An antibody Fv on the helical face of ArsD

The surface of Arthrobacter ArsD, the arsenical resistance operon transcriptional repressor, that this antibody covers is mostly helical, with a strand along one side. It mixes nonpolar side chains with polar and charged groups. All structures and binding effects here are computed, and none has been tested by experiment.

Target sequence: MPAIRIYEDHADTGAGGPDTDQTLMDLADNVRHLQSLGADIVRYDLASEPAAFTQGEIVRMFMQHIGSKGLPLTTVDGITVGTGTYPNRQQLLTFAGLDKATQE

Starting Fv: VH: QVQLQESGPGLVQPSQSLSITCTVSGFLDPQTVDHWVRQSPGKGLEWLGVIGLGNFALYNAAFISRLSISKDNSKSQVFFKMNSLQTNDTAIYFCVRVELGEKFQTYWGQGTLVTVSA VL: DVLMTQTPLSLPVSLGDQASISCRSSQTNLDLLGDGSLEWYLQKPGQSPKLLIYKESEDSSGVPDRFSGSGSGTDFTLKISRVEAADLGVYYCFQFPQEDATFGGGTKLEIK

The two are predicted to dock like this:
């Protein structure tokens, strides 16, 4: 199973609002759905799990050069696949290798 | 061998826009970020901005209203655009690539001189 | 805004001397993870800057052992144990306070 990691900063979402709240709710629903299908997806929030942001060289260097304003950062098996936007359902299915399974 | 080459207009008139293309070669599969820096006699080295993984850009606050940075990974190119140039924007402009990973490295282009003159 | 102050502005030396260059930041500059971000660059005449030191004290690849960085918080030092002709040029410190990355004003290392 591909290891999908989503590094987030919920406290630094900028102006915040209904669109941001809905995006985070959609992400939570999508992550829960894919986890129920066996996907290896983990979400990290900077304030809650700061140690997760030090354990990978890519995320550490991202935080040094770009910082929390560039979050969310999405990796698959340590390879960056997205920055600055949350993955949608179709992207998560593709990252997990489940897009064929959900069509069946 | 990593190489960066800036390509710019050389001479720009006041109030016009500046576009510089940085072409990068010699990378096989880098996860990188790219910075823009300029150098002038009166101000020395100035950091202008950075574009990261996935085309997310941050800018020096003094330039944010007139600067945009983008990149096209399929062409290994980074683009710099700055509007409303004035004579004090005369400088050598550099692109700088930072290689992410266990080995921290920075690679600089040779720079391109941009002269802003009536 | 972060201000980076380098001293001296000019440092005349003889070949083989030890040289010491200082950089002071107006703010403690740690990333969100508590790591320092202070770098040292050398720019030789007619060339682009080249990275010597990152994270205050880590030598970049291919940098001779005679270069060493030290310091923390707001005060940083670059030392050259035995100056060679190839070391002449302008030294800059550079610091990443997130989106407000800032260079020092430079220190010229030159022959007496």
């Amino acid at each position: 199973m591909p290891a999908i990691r989503i590094y987030e900063d919920h406290a630094d979402t900028g102006a915040g609002g209904p669109d941001t709240d809905q995006t985070l709710m959609d992400l939570a629903d999508n992550v829960r759905h894919l986890q129920s299908l066996g996907a290896d997806i983990v979400r990290y929030d900077l304030a809650s799990e700061p140690a997760a942001f030090t354990q990978g060289e890519i995320v550490r260097m991202f935080m040094q050069h770009i910082g929390s304003k560039g979050l969310p950062l999405t990796t698959v098996d340590g390879i960056t696949v997205g920055t600055g936007t949350y993955p949608n359902r179709q992207q998560l299915l593709t990252f997990a290798g489940l897009d064929k399974a959900t069509q069946e | 061998q990593v190489q960066l080459q800036e390509s710019g207009p050389g001479l720009v008139q006041p109030s016009q826009s500046l576009s510089i293309t940085c072409t990068v070669s010699g990378f096989l599969d880098p996860q990188t970020v790219d910075h823009w820096v300029r150098q002038s006699p009166g101000k020395g080295l100035e950091w202008l901005g950075v574009i990261g993984l996935g085309n997310f850009a941050l800018y020096n606050a003094a330039f944010i209203s007139r600067l945009s940075i983008s990149k096209d990974n399929s062409k290994s190119q980074v683009f710099f655009k700055m509007n409303s140039l004035q004579t004090n924007d005369t400088a050598i402009y550099f692109c700088v690539r930072v290689e992410l990973g266990e080995k921290f490295q920075t690679y600089w282009g040779q720079g391109t001189l941009v002269t802003v003159s009536a | 805004d972060v201000l980076m102050t380098q001293t001296p502005l000019s440092l005349p030396v003889s070949l083989g001397d030890q040289a010491s260059i200082s950089c002071r930041s107006s703010q403690t500059n740690l990333d969100l993870l508590g790591d320092g971000s202070l770098e040292w660059y050398l720019q030789k005449p007619g060339q682009s800057p080249k990275l010597l030191i990152y994270k205050e004290s880590e030598d970049s690849s291919g940098v001779p052992d005679r270069f060493s960085g030290s310091g923390s918080g707001t005060d940083f030092t670059l030392k050259i144990s035995r100056v060679e002709a190839a070391d002449l040029g302008v030294y800059y410190c550079f610091q990443f306070p997130q989106e407000d990355a800032t260079f020092g004003g430079g220190t010229k290392l030159e022959i007496k």

Numbering is sequential along each chain. Antibody residues and substitutions are marked HC (heavy chain) or LC (light chain), and unmarked residues belong to ArsD. Initially the HC loops cover I58, M61, H65, I66 and the strand around T80, while the LC reaches L46, T54, R60, H65 and K69. Each variant is built on the running best, compared with it, and set aside unless it improves on it.

For binding to the target, HC G52P with HC L100E is predicted to be strongly detrimental. HC G52 grazes I66 and HC L100 rests on M61, but the variant has no reliable pose. Proline may distort CDR-H2, and glutamate is a poor partner for methionine.

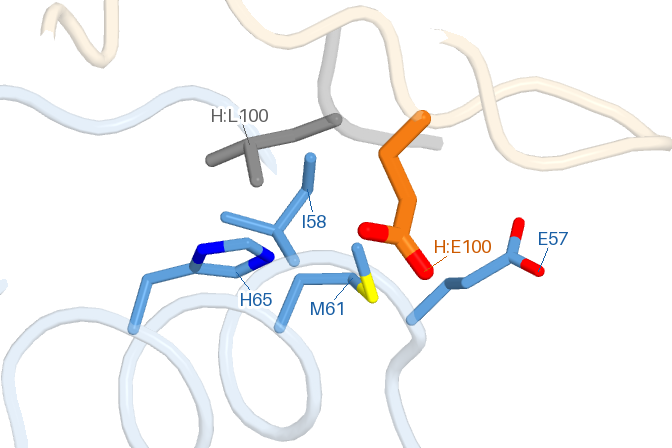
HC L100E, laid onto the earlier pose near E57, I58, M61 and H65, with the old side chain gray, the new one orange and target residues blue. Each close-up shows one of several predicted models, with close polar atoms joined by dashes; the text goes by what most predictions agree on, which may be fewer bonds.

Pairing HC F56V with HC F104L gives a predicted loss. HC F56 lies against I66, K69 and G70, and HC F104 against M61 and H65. Smaller side chains may cover these patches less well, although the new contacts cannot be established.

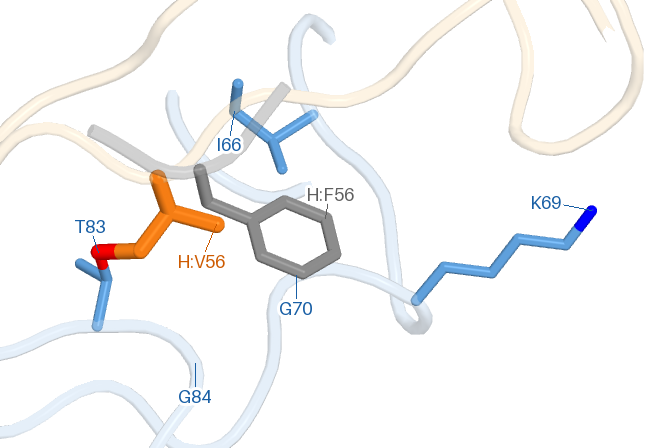
HC F56V beside I66, K69, G70, T83 and G84.

The modeled effect of HC N55G with LC D35N is unfavorable. HC N55 only brushes T83, whereas LC D35 forms a salt bridge with R60 that a neutral amide cannot keep. With the variant's placement uncertain, neither substitution can be singled out.

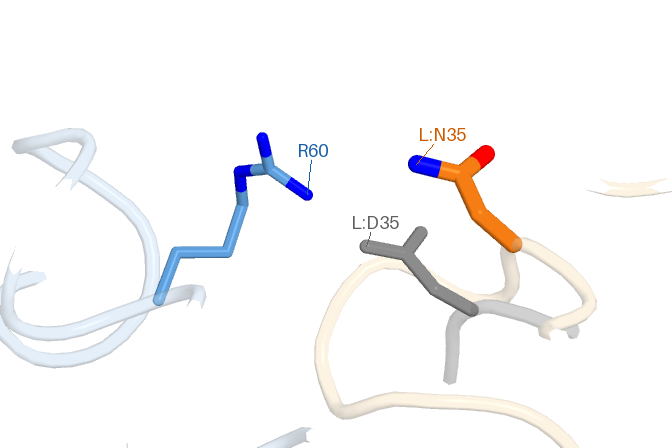
LC D35N beside R60.

For binding, HC I51P with LC D31E is expected to be strongly detrimental. The original residues make marginal contact with I66 and Q64, respectively, and no dependable pose emerges. Contacts explain little here, though proline may disturb the backbone at the base of CDR-H2.

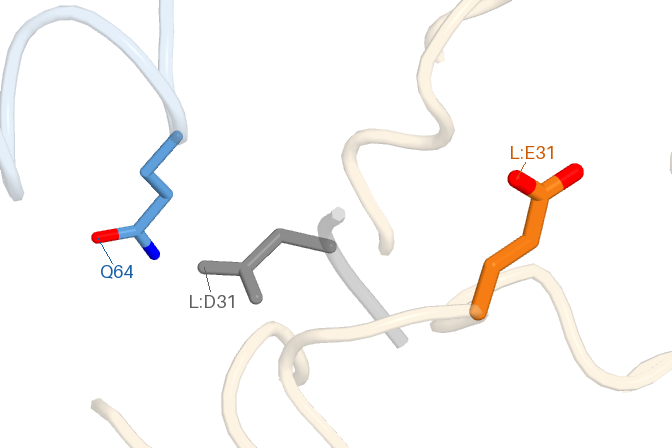
LC D31E, laid onto the earlier pose near Q64.

Combining HC V50G, HC L53F, HC F56M and HC V98I gives a large predicted loss. These substitutions alter the packing on I66, T80, the K69 region and H65 all at once. The resulting complex is too uncertain to show which matters.

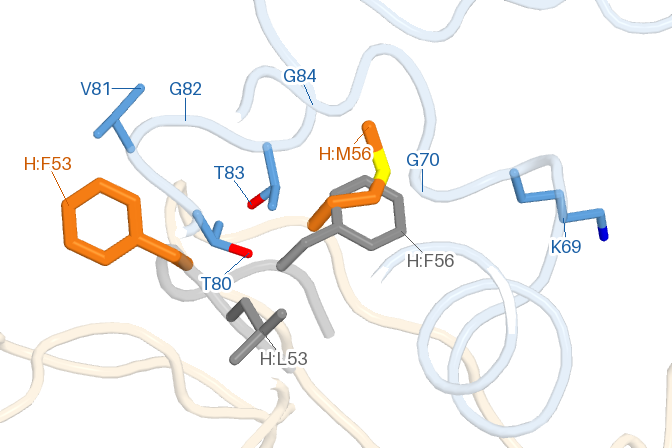
HC F56M and HC L53F near K69, G70 and the stretch from T80 to G84.

The computed effect of HC G52A with LC L32R is strongly favorable. The added methyl group of HC A52 turns a glancing contact with I66 into packing. LC R32 keeps the leucine's contact with L46, while its charged tip adds a salt bridge to D9 and a hydrogen bond to S68. Elsewhere, LC K55 pairs with E57. Either substitution could account for the gain, and both pass into the new running best.

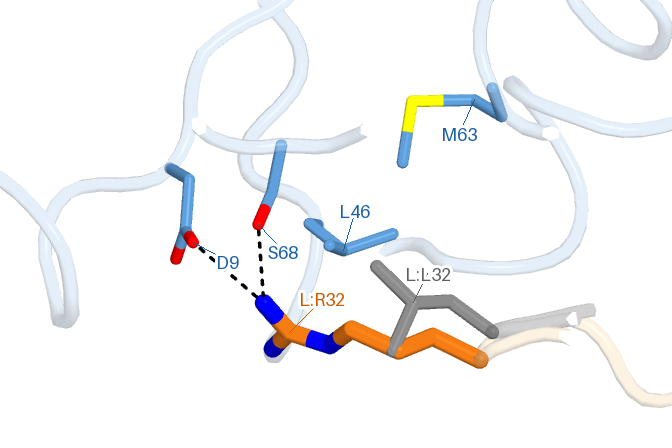
LC L32R among D9, L46, M63 and S68.

For binding, the set HC Q31N, HC F56T, HC L100Y and LC Q98E is predicted to be detrimental. HC N31 retains the hydrogen bonds to G78 and T80, and HC Y100 adds contacts with I58 and T80. However, HC T56 gives up packing on I66, K69 and G70 for hydrogen bonding to T83, and LC E98 trades backbone contacts at M63 and Q64 for a bond to S68. Salt bridges to E57 and K69 also disappear. The new polar contacts apparently do not compensate.

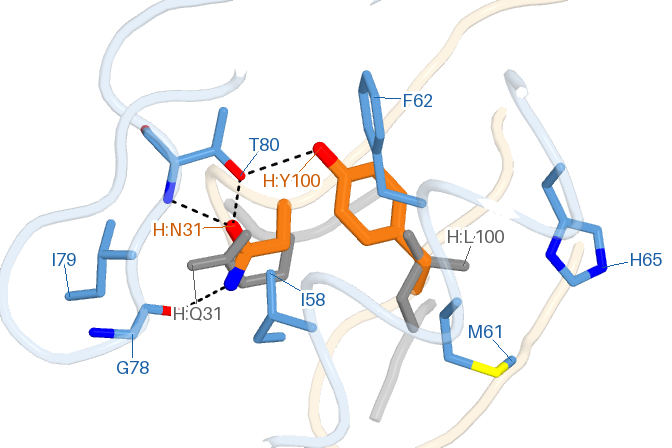
HC Q31N and HC L100Y near I58, M61, F62, H65, G78, I79 and T80.

With HC F104Y and LC R32Y, the prediction is a loss. HC Y104 keeps its packing and adds a hydrogen bond to H65. LC Y32 stays on L46 and reaches F53 and M63, but gives up the arginine's links to D9 and S68, while LC L33 loses M63. The forfeited polar contacts may outweigh the added aromatic packing.

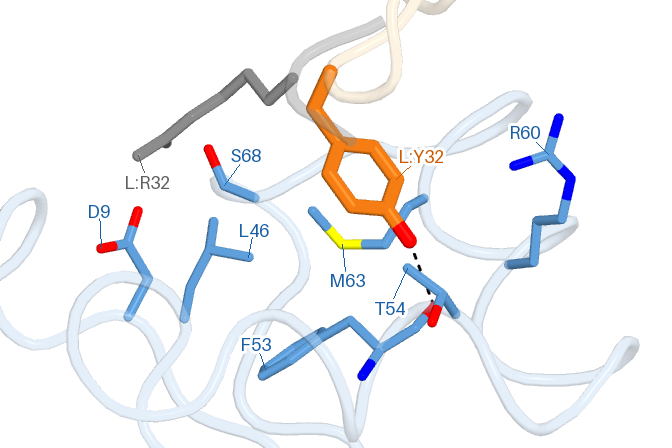
LC R32Y near D9, L46, F53, M63 and S68.

The modeled effect of HC F56I with LC F96E is strongly unfavorable. HC I56 shifts from I66, K69 and G70 to T83 and G84, and HC V33 also loses I66. LC E96 hydrogen-bonds to H65 but no longer packs on Q64. Uncovering I66 and placing a charge in a site held by a nonpolar ring are both plausible costs.

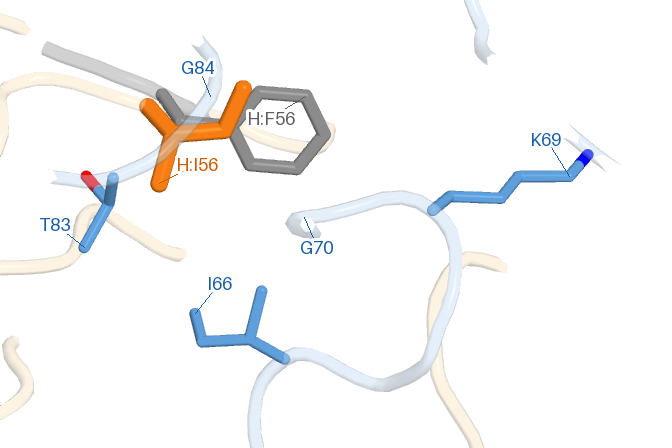
HC F56I near I66, K69, G70, T83 and G84.

For binding, HC Q31N with HC L53V is predicted to be beneficial. The shorter amide preserves the packing on I58 and the hydrogen bonds to G78 and T80, while HC P30 takes over the contact with I79. HC V53 loses the leucine's contacts with V81 and T83 and only skims T80. Shorter side chains may sit more easily against the strand, but the contacts do not clearly explain the gain. This variant becomes the running best.

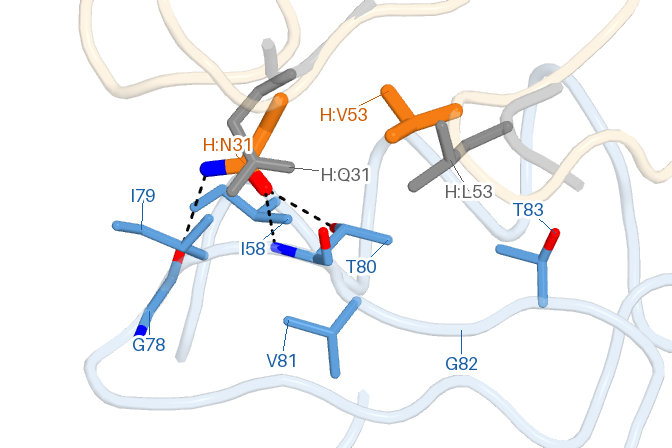
HC Q31N and HC L53V near I58 and the stretch from G78 to T83.

Together, HC N31L, HC G54H, HC L58I and LC Q98N give a large predicted loss. HC L31 still meets I58, but its side chain cannot hydrogen-bond to G78 or T80. HC H54 exchanges a backbone bond to T83 for packing on V81 and G82, and LC N98 loses the bonds to the M63 and Q64 backbone. HC I58 keeps the contact with I66. The widespread loss of hydrogen bonds is the likeliest cause.

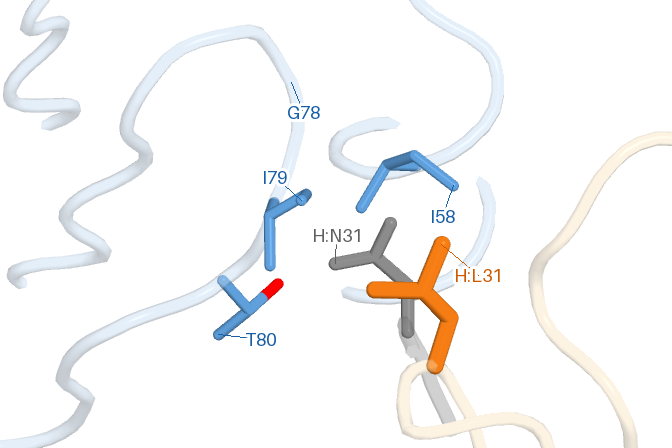
HC N31L beside I58, G78, I79 and T80.

The computed effect of LC L33F with LC F96I is essentially nil. LC F33 adds L46 to the leucine's contacts with F53, T54, R60 and M63, and LC I96 still packs on H65. Meanwhile, HC H35 loses its hydrogen bond to H65 and LC R32 its salt bridge to D9. These changes may cancel, and neither substitution is kept.

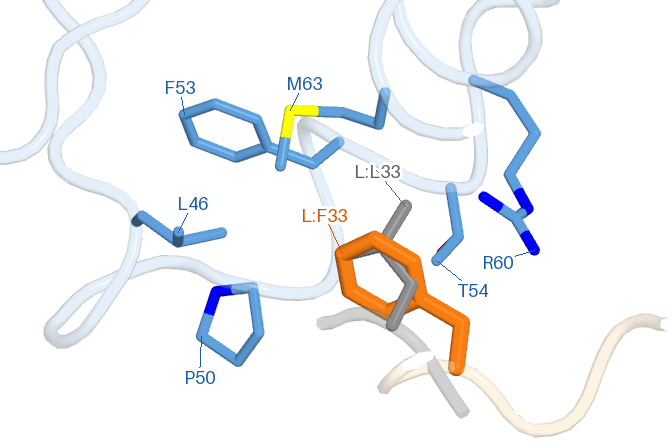
LC L33F near L46, P50, F53, T54, R60 and M63.

For binding, the set HC L100Y, LC L33F, LC Q98E and LC E99G is predicted to be beneficial. HC Y100 spans I58 and M61, leaving F62 and H65, and LC F33 gains L46 while leaving R60. LC G99 gives up the salt bridge to K69, but its main chain now hydrogen-bonds to those of Q64 and H65, and the LC E98 backbone bonds to that of Q64. Glycine may let CDR-L3 settle closer to the helix, although no substitution is isolated. The links from HC H35 to H65 and from LC R32 to D9 lapse again. The whole set enters the running best.

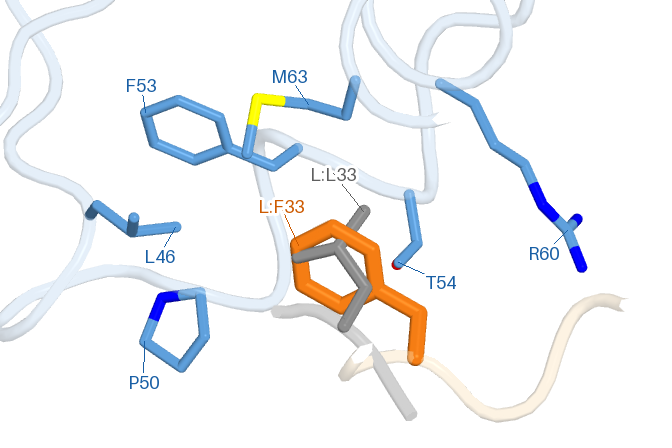
LC L33F, in this combination, near L46, P50, F53, T54, R60 and M63.

Pairing HC Y100W with LC E98Q gives a predicted loss. The bulkier HC W100 keeps M61 but trades I58 for H65. LC Q98 retains the backbone bond to Q64 yet leaves G67, and LC G99 loses its own bond to Q64. Both CDR3 loops appear to fit less closely.

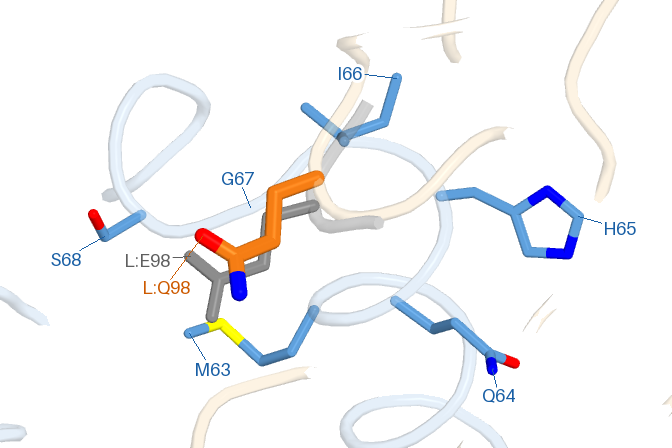
LC E98Q beside the stretch from M63 to S68.

The modeled effect of HC V33N with LC F33Y is unfavorable. HC N33 keeps I66 but loses H65. LC Y33 leaves L46, F53 and M63 to lie on T54 and R60, perhaps because its hydroxyl is unsuited to that nonpolar patch. HC Y100 also loses I58.

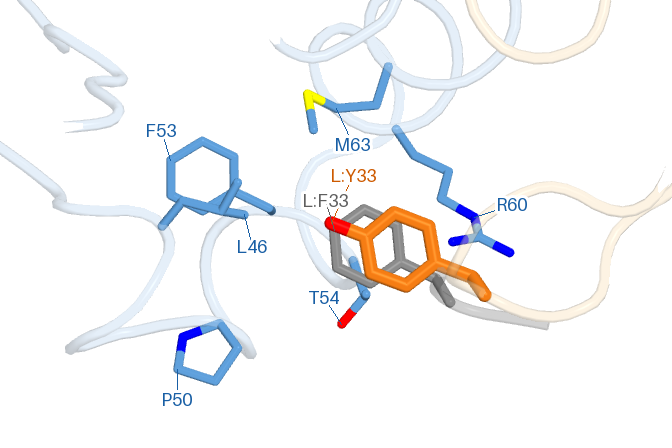
LC F33Y near L46, P50, F53, T54, R60 and M63.

For binding, HC F104M with LC G99V is expected to be detrimental. HC M104 holds M61 but not H65. LC V99 merely brushes K69, and the backbone bonds from LC positions 98 and 99 to the helix vanish. This fits the idea that the close approach depends on glycine.

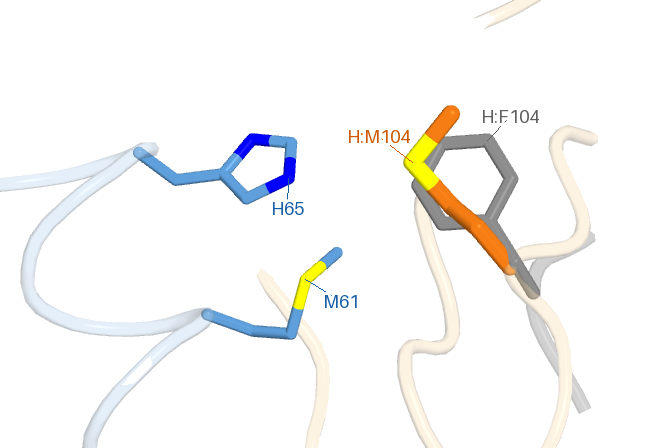
HC F104M beside M61 and H65.

With HC F56T and HC Y100F, the prediction is a loss. HC F100 keeps the tyrosine's contacts with I58 and M61. HC T56 gains hydrogen bonding around T83 and G84 but abandons I66 and K69, and HC F104 slips off H65. The lost packing is the more visible cost, though the missing tyrosine hydroxyl may also matter.

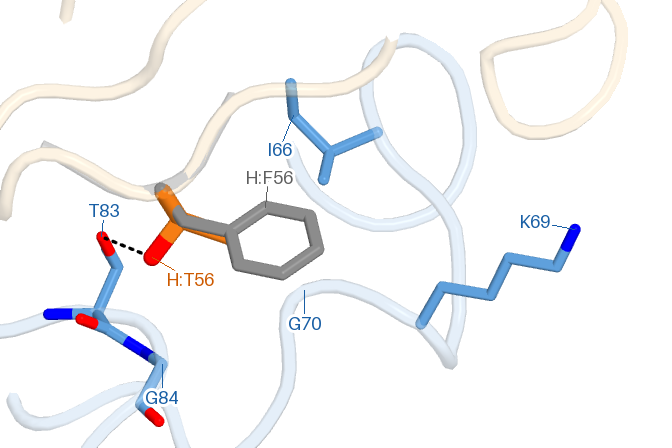
HC F56T near I66, K69, G70, T83 and G84.

The computed effect of LC D35S with LC F96Y is roughly neutral. LC Y96 packs on Q64 and H65 as phenylalanine does. LC S35 loses the salt bridge to R60, while LC K55 gains one with E57, possibly in compensation. The running best is unchanged.

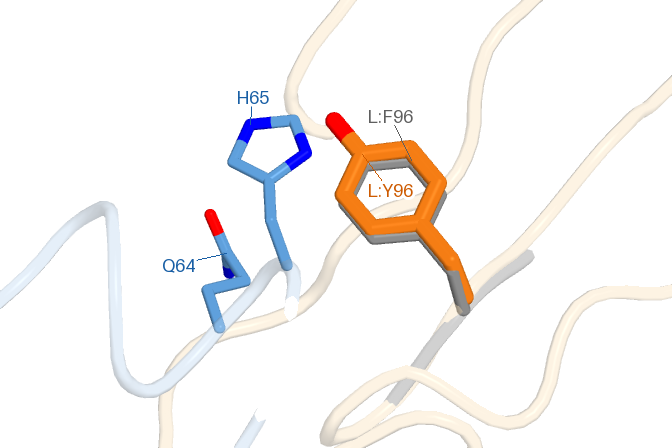
LC F96Y beside Q64 and H65.

The best design overall therefore carries HC Q31N, HC G52A, HC L53V and HC L100Y, with LC L32R, LC L33F, LC Q98E and LC E99G. Its interface is modeled with confidence, and it is predicted to bind far better than the starting Fv.

Final Fv: VH: QVQLQESGPGLVQPSQSLSITCTVSGFLDPNTVDHWVRQSPGKGLEWLGVIAVGNFALYNAAFISRLSISKDNSKSQVFFKMNSLQTNDTAIYFCVRVEYGEKFQTYWGQGTLVTVSA VL: DVLMTQTPLSLPVSLGDQASISCRSSQTNLDRFGDGSLEWYLQKPGQSPKLLIYKESEDSSGVPDRFSGSGSGTDFTLKISRVEAADLGVYYCFQFPEGDATFGGGTKLEIK

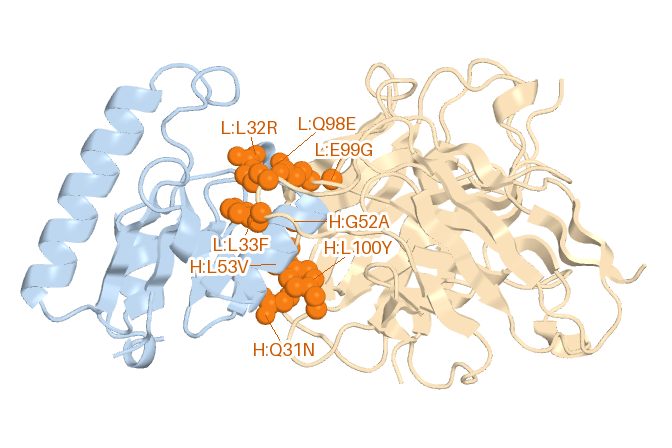
The final complex, with ArsD pale blue, the Fv pale orange and side chains that differ from the start as orange spheres.

On this surface, the predictions favor nonpolar cover for the helical face and hydrogen bonds to exposed backbone, though every substitution is judged in company with others. I66 suits valine at HC 33 and HC 50, alanine at HC 52 and phenylalanine at HC 56. M61 is covered by HC Y100 and HC F104, which also reach I58 and H65, respectively. Every variant that replaces HC F56 or HC F104 fares worse. The patch of L46, F53 and M63 accommodates LC F33, with LC R32 alongside to reach S68.

The strand at G78 and T80 favors an amide at HC 31, and the backbone of Q64 and H65 favors glycine at LC 99. LC 96 tolerates phenylalanine, tyrosine or isoleucine, and individual salt bridges to D9, R60 and K69 appear dispensable. The predictions argue against proline at HC 51 or HC 52, glutamate at HC 100 or LC 96, and added polarity at position 33 of either chain.